Client: My starting design is an 87-residue minibinder: QKSIKERIETLKLYYKIAAALVEDAEEELKALREELKKDAKKMTKKEKKKIKKEIRELEEMLNQAEAVKVFAAALIEIMKKKKKKKQ

Its target is a VapC45 PIN like domain-containing protein from Alphaproteobacteria: MKVMVDNDLPPRLARVLHIIFEDEGDEIVALRDKFGRANLKDEEWIRELATEGRWAVLSADKRIAKQRPSRELFIGAGLVGFFFPPSLQKQALYRQAARVISLWPDIRDQVRLNANGCFEMPSKGRRFRQIGR

The two are predicted to dock like this:
């Protein structure tokens, strides 16, 4: 599974996840590390990931999923997105990392079962909610 | 190239991650075990099997997170002693 962590999440989160999950065949990269710069607009990186295919995205910016034009662009690109709830976005890196690690099997299942979609990560439990359905 | 101080800081990060995983797993296990006790008669056989599987998976993750927490703490102590000897 290939996962990109976008700019509104700490790049160190991507590095932590990659260290933990690379042995399982997963690849996790921060947007700034993948593209060599941090100042890409959402449309730019969405198109680039669509060209490569088979990417999932971790983000805290739910506007991508909630606003119809950006959601349609994201879904049309064949991306599966996982969006932090507000409570998790405000937490320290180690709390964010722990929550993502705990949910990793469920994230992998969503990526396997869905060709695209925008999903909100649960603050508690293991049930993902699809955004914009 | 990482210094001894940077290595200790990295180990502390992994200790905190493991401790948070333990906390979250214990909380979720408590909730699942309570659900199984309270609602067993209302559940189908398949629903019970699913909850028991989730409990086993969380128990395994809890054991692994506890091991990582203990190991990271031990390595931090070893690295602190190594830093002291270099002075």
């Amino acid at each position: 599974m290939k996962v990109m962590v976008d700019n509104d999440l700490p790049p160190r989160l991507a590095r932590v996840l990659h260290i933990i999950f690379e042995d399982e065949g997963d690849e996790i990269v921060a947007l700034r590390d993948k593209f060599g710069r941090a100042n890409l607009k959402d449309e730019e990186w969405i198109r680039e990931l669509a060209t490569e295919g088979r990417w999932a995205v971790l983000s805290a910016d739910k506007r991508i999923a909630k606003q119809r034009p950006s959601r349609e662009l994201f879904i049309g690109a064949g991306l599966v997105g996982f969006f932090f709830p507000p409570s998790l976005q405000k937490q320290a890196l180690y709390r964010q990392a722990a929550r993502v690690i705990s949910l990793w099997p469920d994230i992998r299942d969503q990526v396997r079962l869905n060709a695209n979609g925008c999903f909100e990560m649960p603050s508690k439990g293991r049930r993902f909610r699809q955004i914009g359905r | 190239q990482k210094s001894i101080k940077e290595r200790i800081e990295t180990l502390k990060l992994y200790y905190k991650i493991a401790a948070a995983l333990v906390e979250d797993a214990e909380e979720e296990l408590k909730a699942l075990r309570e659900e199984l006790k309270k609602d067993a008669k209302k559940m189908t056989k398949k629903e019970k099997k699913k909850i028991k599987k989730e409990i086993r998976e969380l128990e395994e993750m809890l054991n692994q997170a506890e091991a990582v927490k203990v190991f990271a703490a031990a390595l931090i102590e070893i690295m602190k002693k190594k830093k002291k000897k270099k002075q």

How does the binder sit?

Consultant: Mainly on its first helix. Binder L13, K16, I17 and A20 gather around target Y94, and binder L21 lies against target A98, I101 and S102. Binder E23 and E28 form salt bridges with target R95 and R126, respectively, while M61 on the second helix touches target S102. All structures and binding effects here are predictions from modelled interfaces, not measurements.

Client: Call the best design so far the reference. What does the mutation E54L do to it?

Consultant: Binder E54, on the second helix, has no steady partner on the target. With leucine, predicted affinity rises, and this candidate becomes the reference. L54 rests against target R126, although binder A20 loses touch with target R95. Leucine probably suits the hydrocarbon stretch of the arginine side chain.

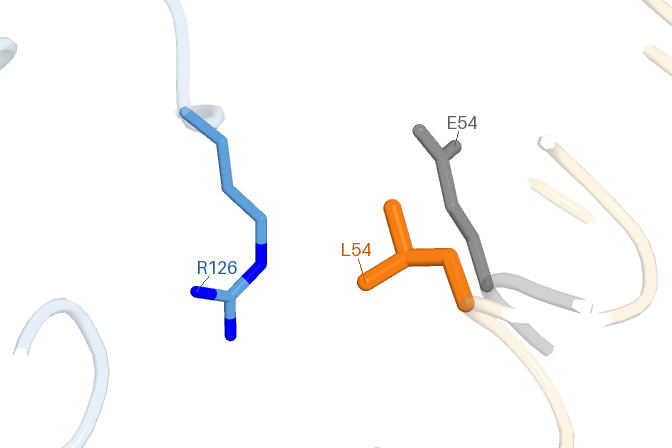
E54L beside target R126, with the old side chain gray, the new one orange and target residues blue. Only one of the repeated predictions is pictured each time, with dashes for its possible hydrogen bonds; some don't hold up in repeat predictions, and the text doesn't count them.

Client: What about A20W?

Consultant: Binder A20 sits against target Y94. The candidate ranks far worse and has no reliable pose. There may be too little room between the first helix and the target for tryptophan.

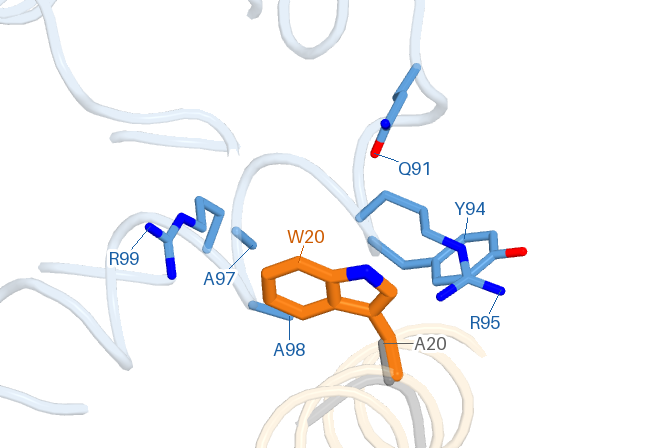
A20W overlaid on the reference pose, near target Y94, R95 and A98.

Client: And Q64K?

Consultant: Binder Q64, on the second helix, makes no lasting target contact. Predicted affinity rises sharply, so K64 is kept. The lysine finds no steady partner either. Elsewhere, binder A20 regains target R95 and binder D24 forms a salt bridge with it, while binder E27 loses one with target K124. These contacts do not clearly explain so large a gain.

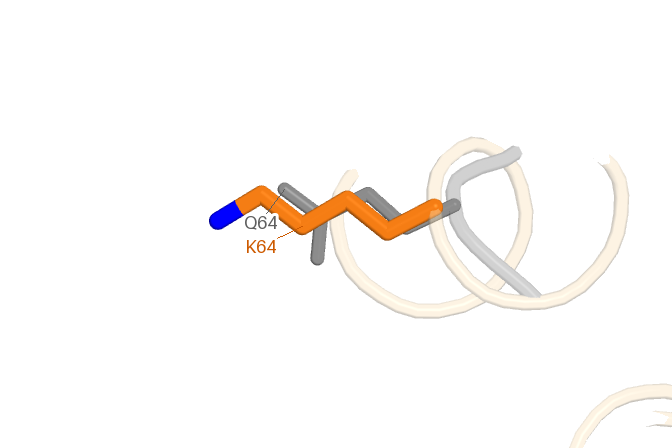
Q64K, with no target residue close enough to draw.

Client: How does I17A fare?

Consultant: Binder I17 nestles among target Y94, A97 and A98. Alanine scores far below the reference, and the binder cannot be placed with confidence. Shortening the side chain probably removes hydrophobic packing that this version of the interface depends on.

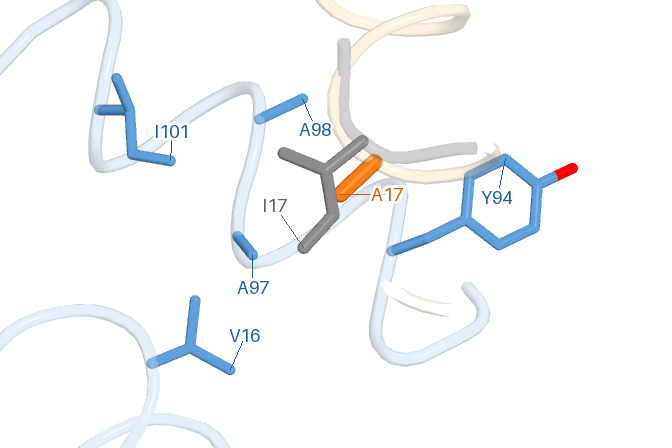
I17A overlaid on the reference pose, facing target Y94, A97 and A98.

Client: What happens with R7I/Y14L/K16G?

Consultant: On the binder's first helix, R7 has no regular partner, Y14 touches target V16, and K16 lies along target Y94. Predicted affinity falls steeply. I7 and L14 make no steady contact, G16 only grazes target Y94, and binder T10 and L13 let go of target R12. Lost packing and glycine's tendency to loosen helices may both contribute.

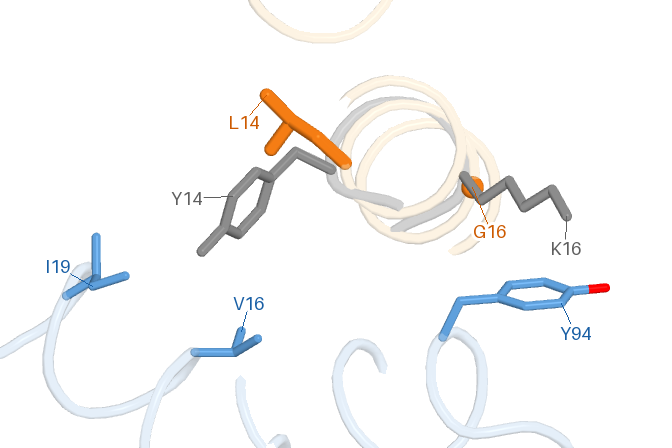
K16G and Y14L near target V16, I19 and Y94.

Client: And K16F/I17W/L21H?

Consultant: Binder K16, I17 and L21 together cover the target helix from Y94 to S102. This candidate ranks far worse, with no dependable pose. Bulky rings may overcrowd a closely fitted surface, but no single mutation can be blamed.

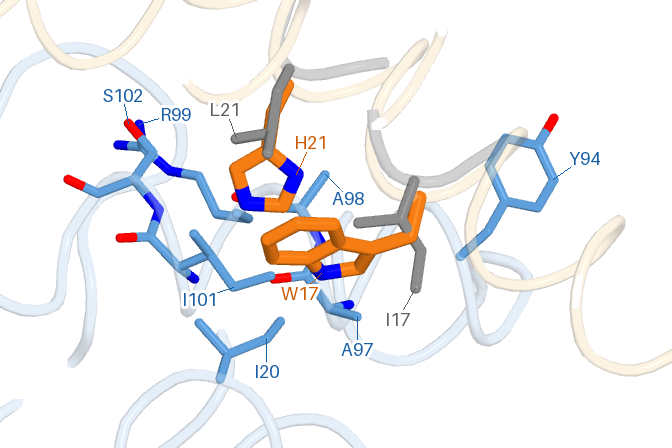
I17W and L21H overlaid on the reference pose, near target Y94, A98, I101 and S102.

Client: What does K2L do?

Consultant: Binder K2 lies in a loop with no steady target contact. Leucine is predicted to be tolerated, leaving the reference unchanged. It finds no partner either, which probably explains the indifference.

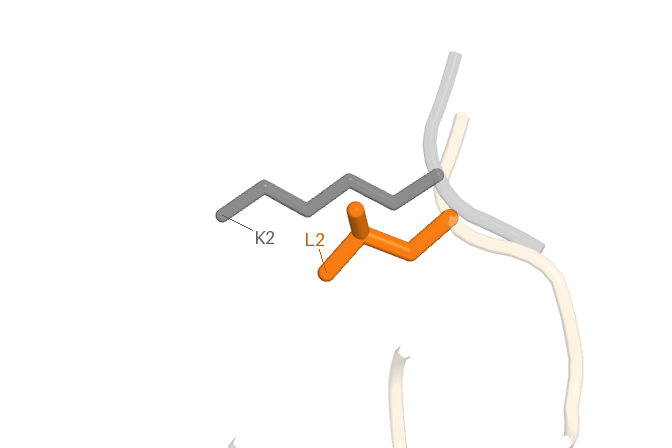
K2L, with no target residue within drawing distance.

Client: How about M61I?

Consultant: Binder M61 leans on target S102. The mutation is predicted to be severely damaging. Isoleucine hardly reaches that serine, and binder T10 and L13 lose target R12. Its shorter side chain, branched next to the backbone, may fit here less readily than flexible methionine.

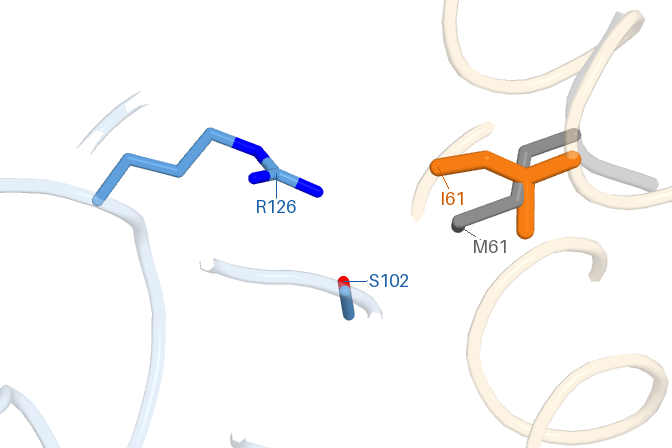
M61I beside target S102 and R126.

Client: What comes of K41G/K53R/E57N/M61S?

Consultant: Of these binder residues, only M61 has a steady partner, target S102. The candidate ranks better, and all its mutations enter the reference. S61 hydrogen-bonds to the backbone of target S102, N57 hydrogen-bonds to target D106 and D109, and R53 pairs with target D109, though close to the like charge of target R112. Binder Y14 gains target I19 and I20, and binder E28 gains target R99, while contacts with target R12 and L93 disappear. Replacing a negative charge with a hydrogen-bond donor beside the aspartates plausibly helps, but the credit belongs to the set.

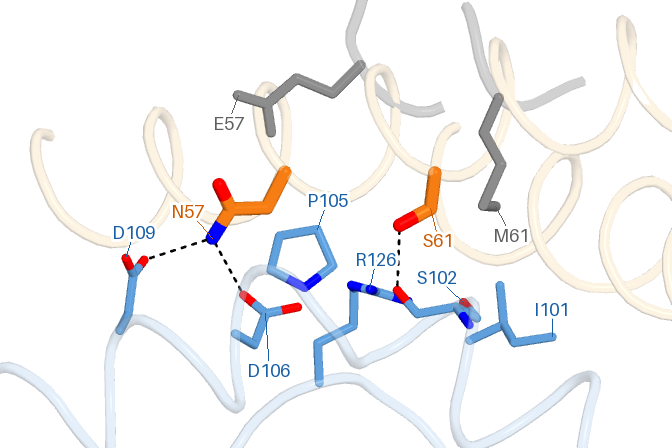
M61S and E57N near target S102, P105, D106 and D109.

Client: And S61E?

Consultant: Binder S61 hydrogen-bonds to the backbone of target S102. With glutamate, predicted affinity falls a long way. E61 has no steady contact and the pose shifts: binder Y14 leaves target I19 and I20, and binder L21 leaves target S102, although contacts form with target R12 and R95. A carboxylate probably sits poorly against backbone carbonyls, to which it cannot donate a hydrogen bond.

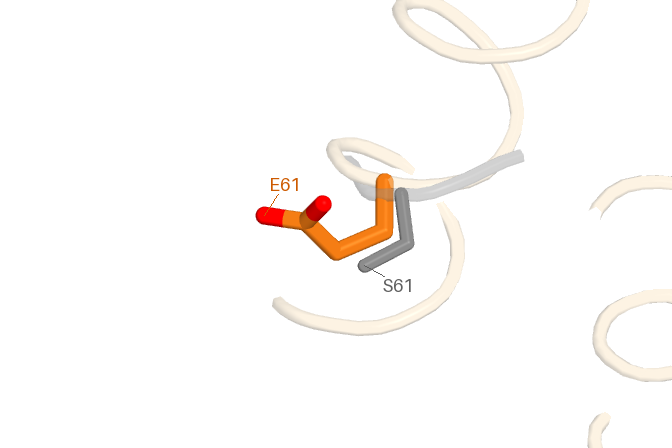
S61E, with the earlier binder overlaid on the new pose and no target residue near enough to draw.

Client: What about R33E?

Consultant: Binder R33, on the first helix, has no stable target contact. The candidate ranks about level, so the reference stays. Glutamate is equally unengaged, suggesting that charge matters little here.

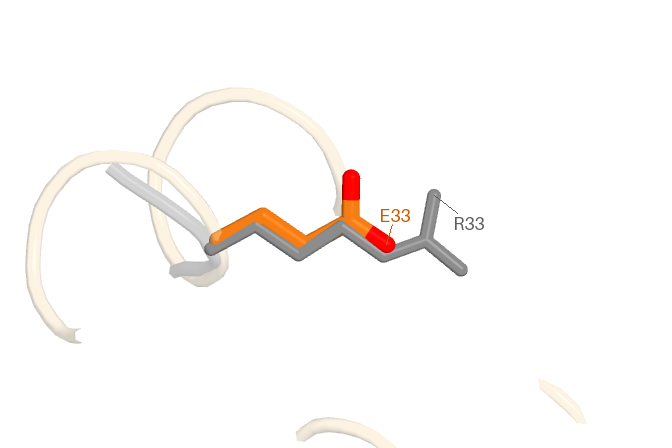
R33E, with no target residue in drawing range.

Client: How does K16W/L58D/K64F compare?

Consultant: Binder K16 touches target Y94, and L58 touches target R126. By now binder K64 lies against target F21 and forms a salt bridge with target E24. The candidate scores far below the reference and lacks a trustworthy pose. Phenylalanine cannot keep that salt bridge, aspartate offers little packing, and tryptophan may crowd its site; any of these could contribute.

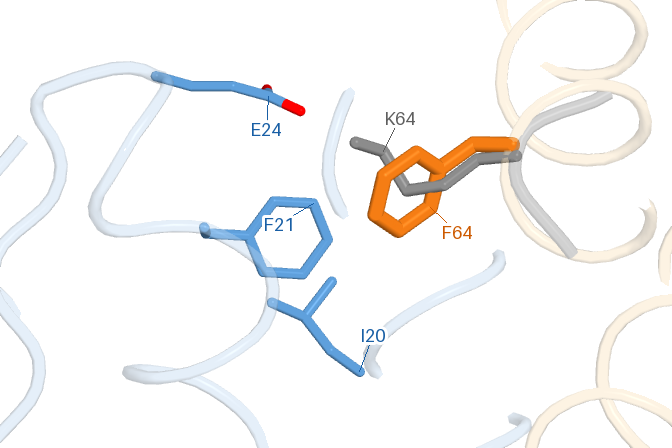
K64F overlaid on the reference pose, near target I20, F21 and E24.

Client: And Y14H?

Consultant: Binder Y14 covers target V16, I19 and I20. Predicted affinity is about unchanged, and the reference keeps tyrosine. Histidine still touches target I19 and I20, so a smaller ring seems to cover enough of this hydrophobic patch.

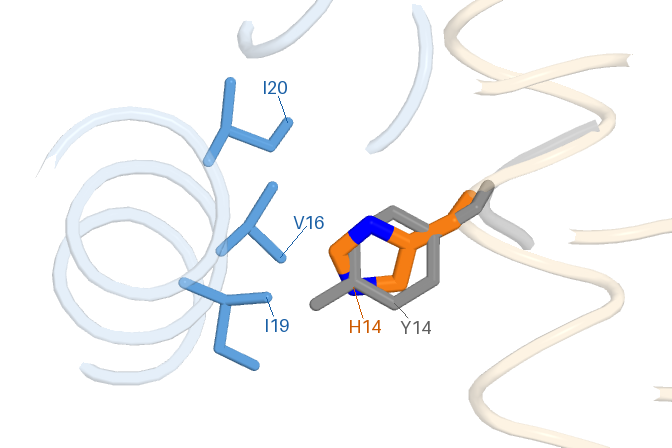
Y14H against target V16, I19 and I20.

Client: What does L54W bring?

Consultant: Binder L54 now rests on target R127. Tryptophan is predicted to be tolerated, without displacing the reference. It lies against target R126 and R127 and hydrogen-bonds to target D106, and binder L13 regains target R12 and L93. However, binder N57 loses its hydrogen bond to target D106, and binder Y14 leaves target I19 and I20. Gains and losses appear to cancel.

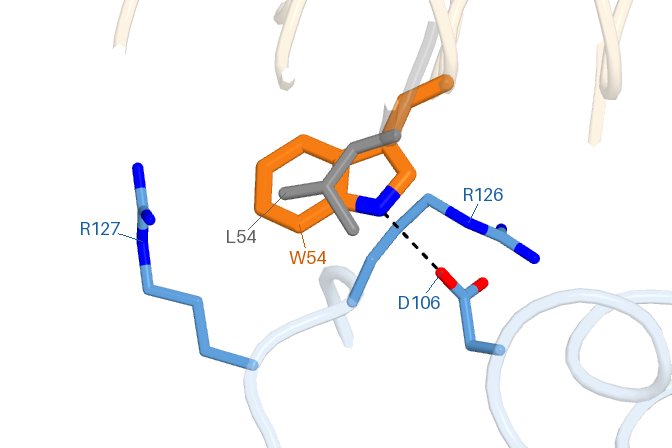
L54W among target D106, R126 and R127.

Client: What about L13W/Y14I/I51Q/E60L?

Consultant: Binder L13 touches target Y94, Y14 covers target V16, I19 and I20, and I51 brushes target R127. Binder E60 meets target P105, near the like charge of target E24. The candidate ranks far worse. W13 spreads over target R12, V16, L93 and Y94, but the other new residues make no steady contact. The pose shifts, giving up salt bridges to target R99, D109 and R127 while gaining one to target R95. The local packing seems not to repay the wider disruption.

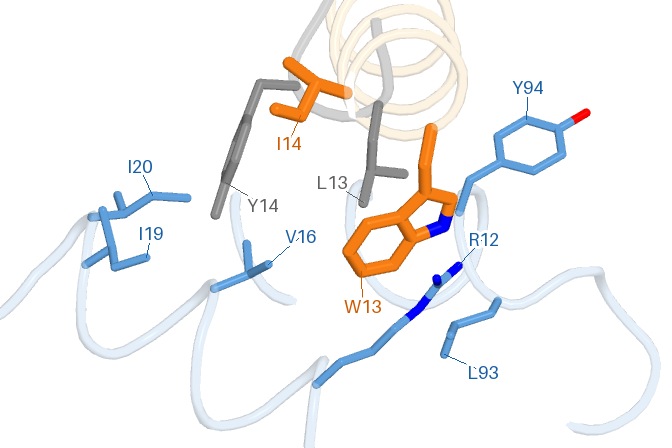
L13W and Y14I near target R12, V16, I19, I20, L93 and Y94.

Client: And L21V/E60R/A67V?

Consultant: Binder L21 touches target I101 and S102, E60 sits by target P105 and E24, and A67 has no steady partner. The set is predicted to be advantageous and becomes the reference. V21 contacts target A98 as well as I101 and S102, R60 only skims target P105, and V67 stays unengaged. Binder I17 gains target V16, binder D24 pairs with target R95, and binder K64 hydrogen-bonds to the backbone of target I20. Closer seating and relief of charge repulsion are plausible reasons, though neither is isolated.

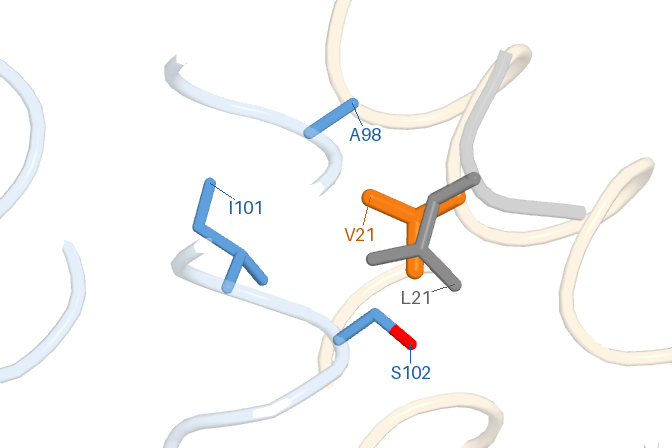
L21V against target A98, I101 and S102.

Client: How does Y14L/K16A/I17A/S61L do?

Consultant: Binder Y14 covers target V16, I19 and I20; K16 touches target Y94; I17 meets target V16, Y94, A97 and A98; and S61 hydrogen-bonds to the backbone of target I101 and S102. The candidate scores about level with the reference, which stands. L14 and A16 keep their predecessors' partners, A17 retains only target A97, and L61 presses against target I101 and S102. Binder K2 gains target R15 and L13 gains target R12 and V16, while some contacts elsewhere lapse. I17A alone is predicted to be very damaging in an earlier design, so the altered surroundings may compensate here.

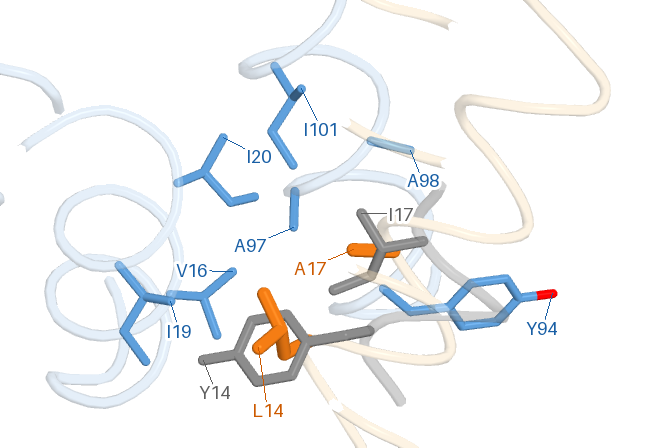
I17A and Y14L near target V16, I19, I20, Y94 and A97.

Client: And S61I?

Consultant: Binder S61 holds those backbone hydrogen bonds to target I101 and S102. Predicted affinity falls. Isoleucine touches target F21, I101, S102 and P105, but its side chain cannot hydrogen-bond, and binder Y14, V21 and L54 lose target I20, S102 and R127, respectively. Since methionine also outranks isoleucine, and leucine is tolerated alongside other mutations, the trouble may be shape more than hydrophobicity.

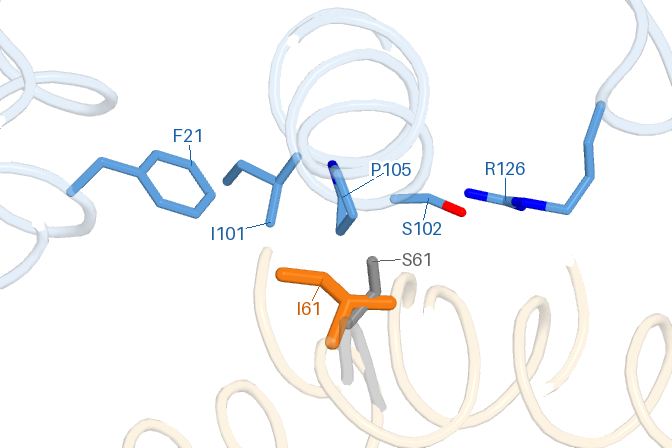
S61I among target F21, I101, S102 and P105.

Client: Which design ranks best overall?

Consultant: The one carrying L21V/K41G/K53R/E54L/E57N/E60R/M61S/Q64K/A67V. It ranks far better than the start, with a confidently predicted interface. Its sequence is: QKSIKERIETLKLYYKIAAAVVEDAEEELKALREELKKDAGKMTKKEKKKIKRLIRNLERSLNKAEVVKVFAAALIEIMKKKKKKKQ

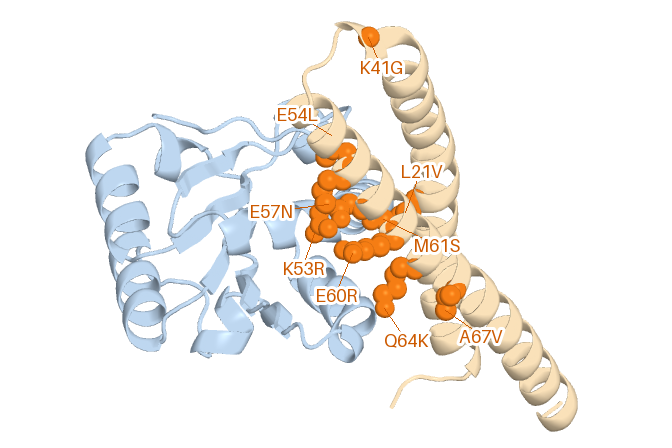
The final complex, with the target pale blue, the binder pale orange and side chains that differ from the start as orange spheres.

Client: So what does this target want from a binder?

Consultant: On the binder's first helix, the predictions favor well-fitted hydrophobic side chains: a ring or, in some settings, leucine at 14 for target V16, I19 and I20, then isoleucine at 17, alanine at 20 and valine at 21 along the target surface from Y94 to S102. Binder K16 adds packing against target Y94. Acidic residues flank this core, with binder D24 meeting target R95 and binder E28 meeting target R99 and R126.

On the second helix, they favor leucines at 54 and 58 against target R127 and R126, and serine at 61 for the target backbone. Positive or neutral polar groups suit the acidic patches: binder R53 and N57 near target D106 and D109, and binder K64 near target D23 and E24. Several of these preferences rest on grouped mutations.

The predictions disfavor tryptophan at binder position 20, isoleucine or glutamate at 61, bulky rings at 16, 17 and 21 together, and trimming 17 on its own. Extra contacts at one position are not expected to raise affinity when they cost contacts elsewhere.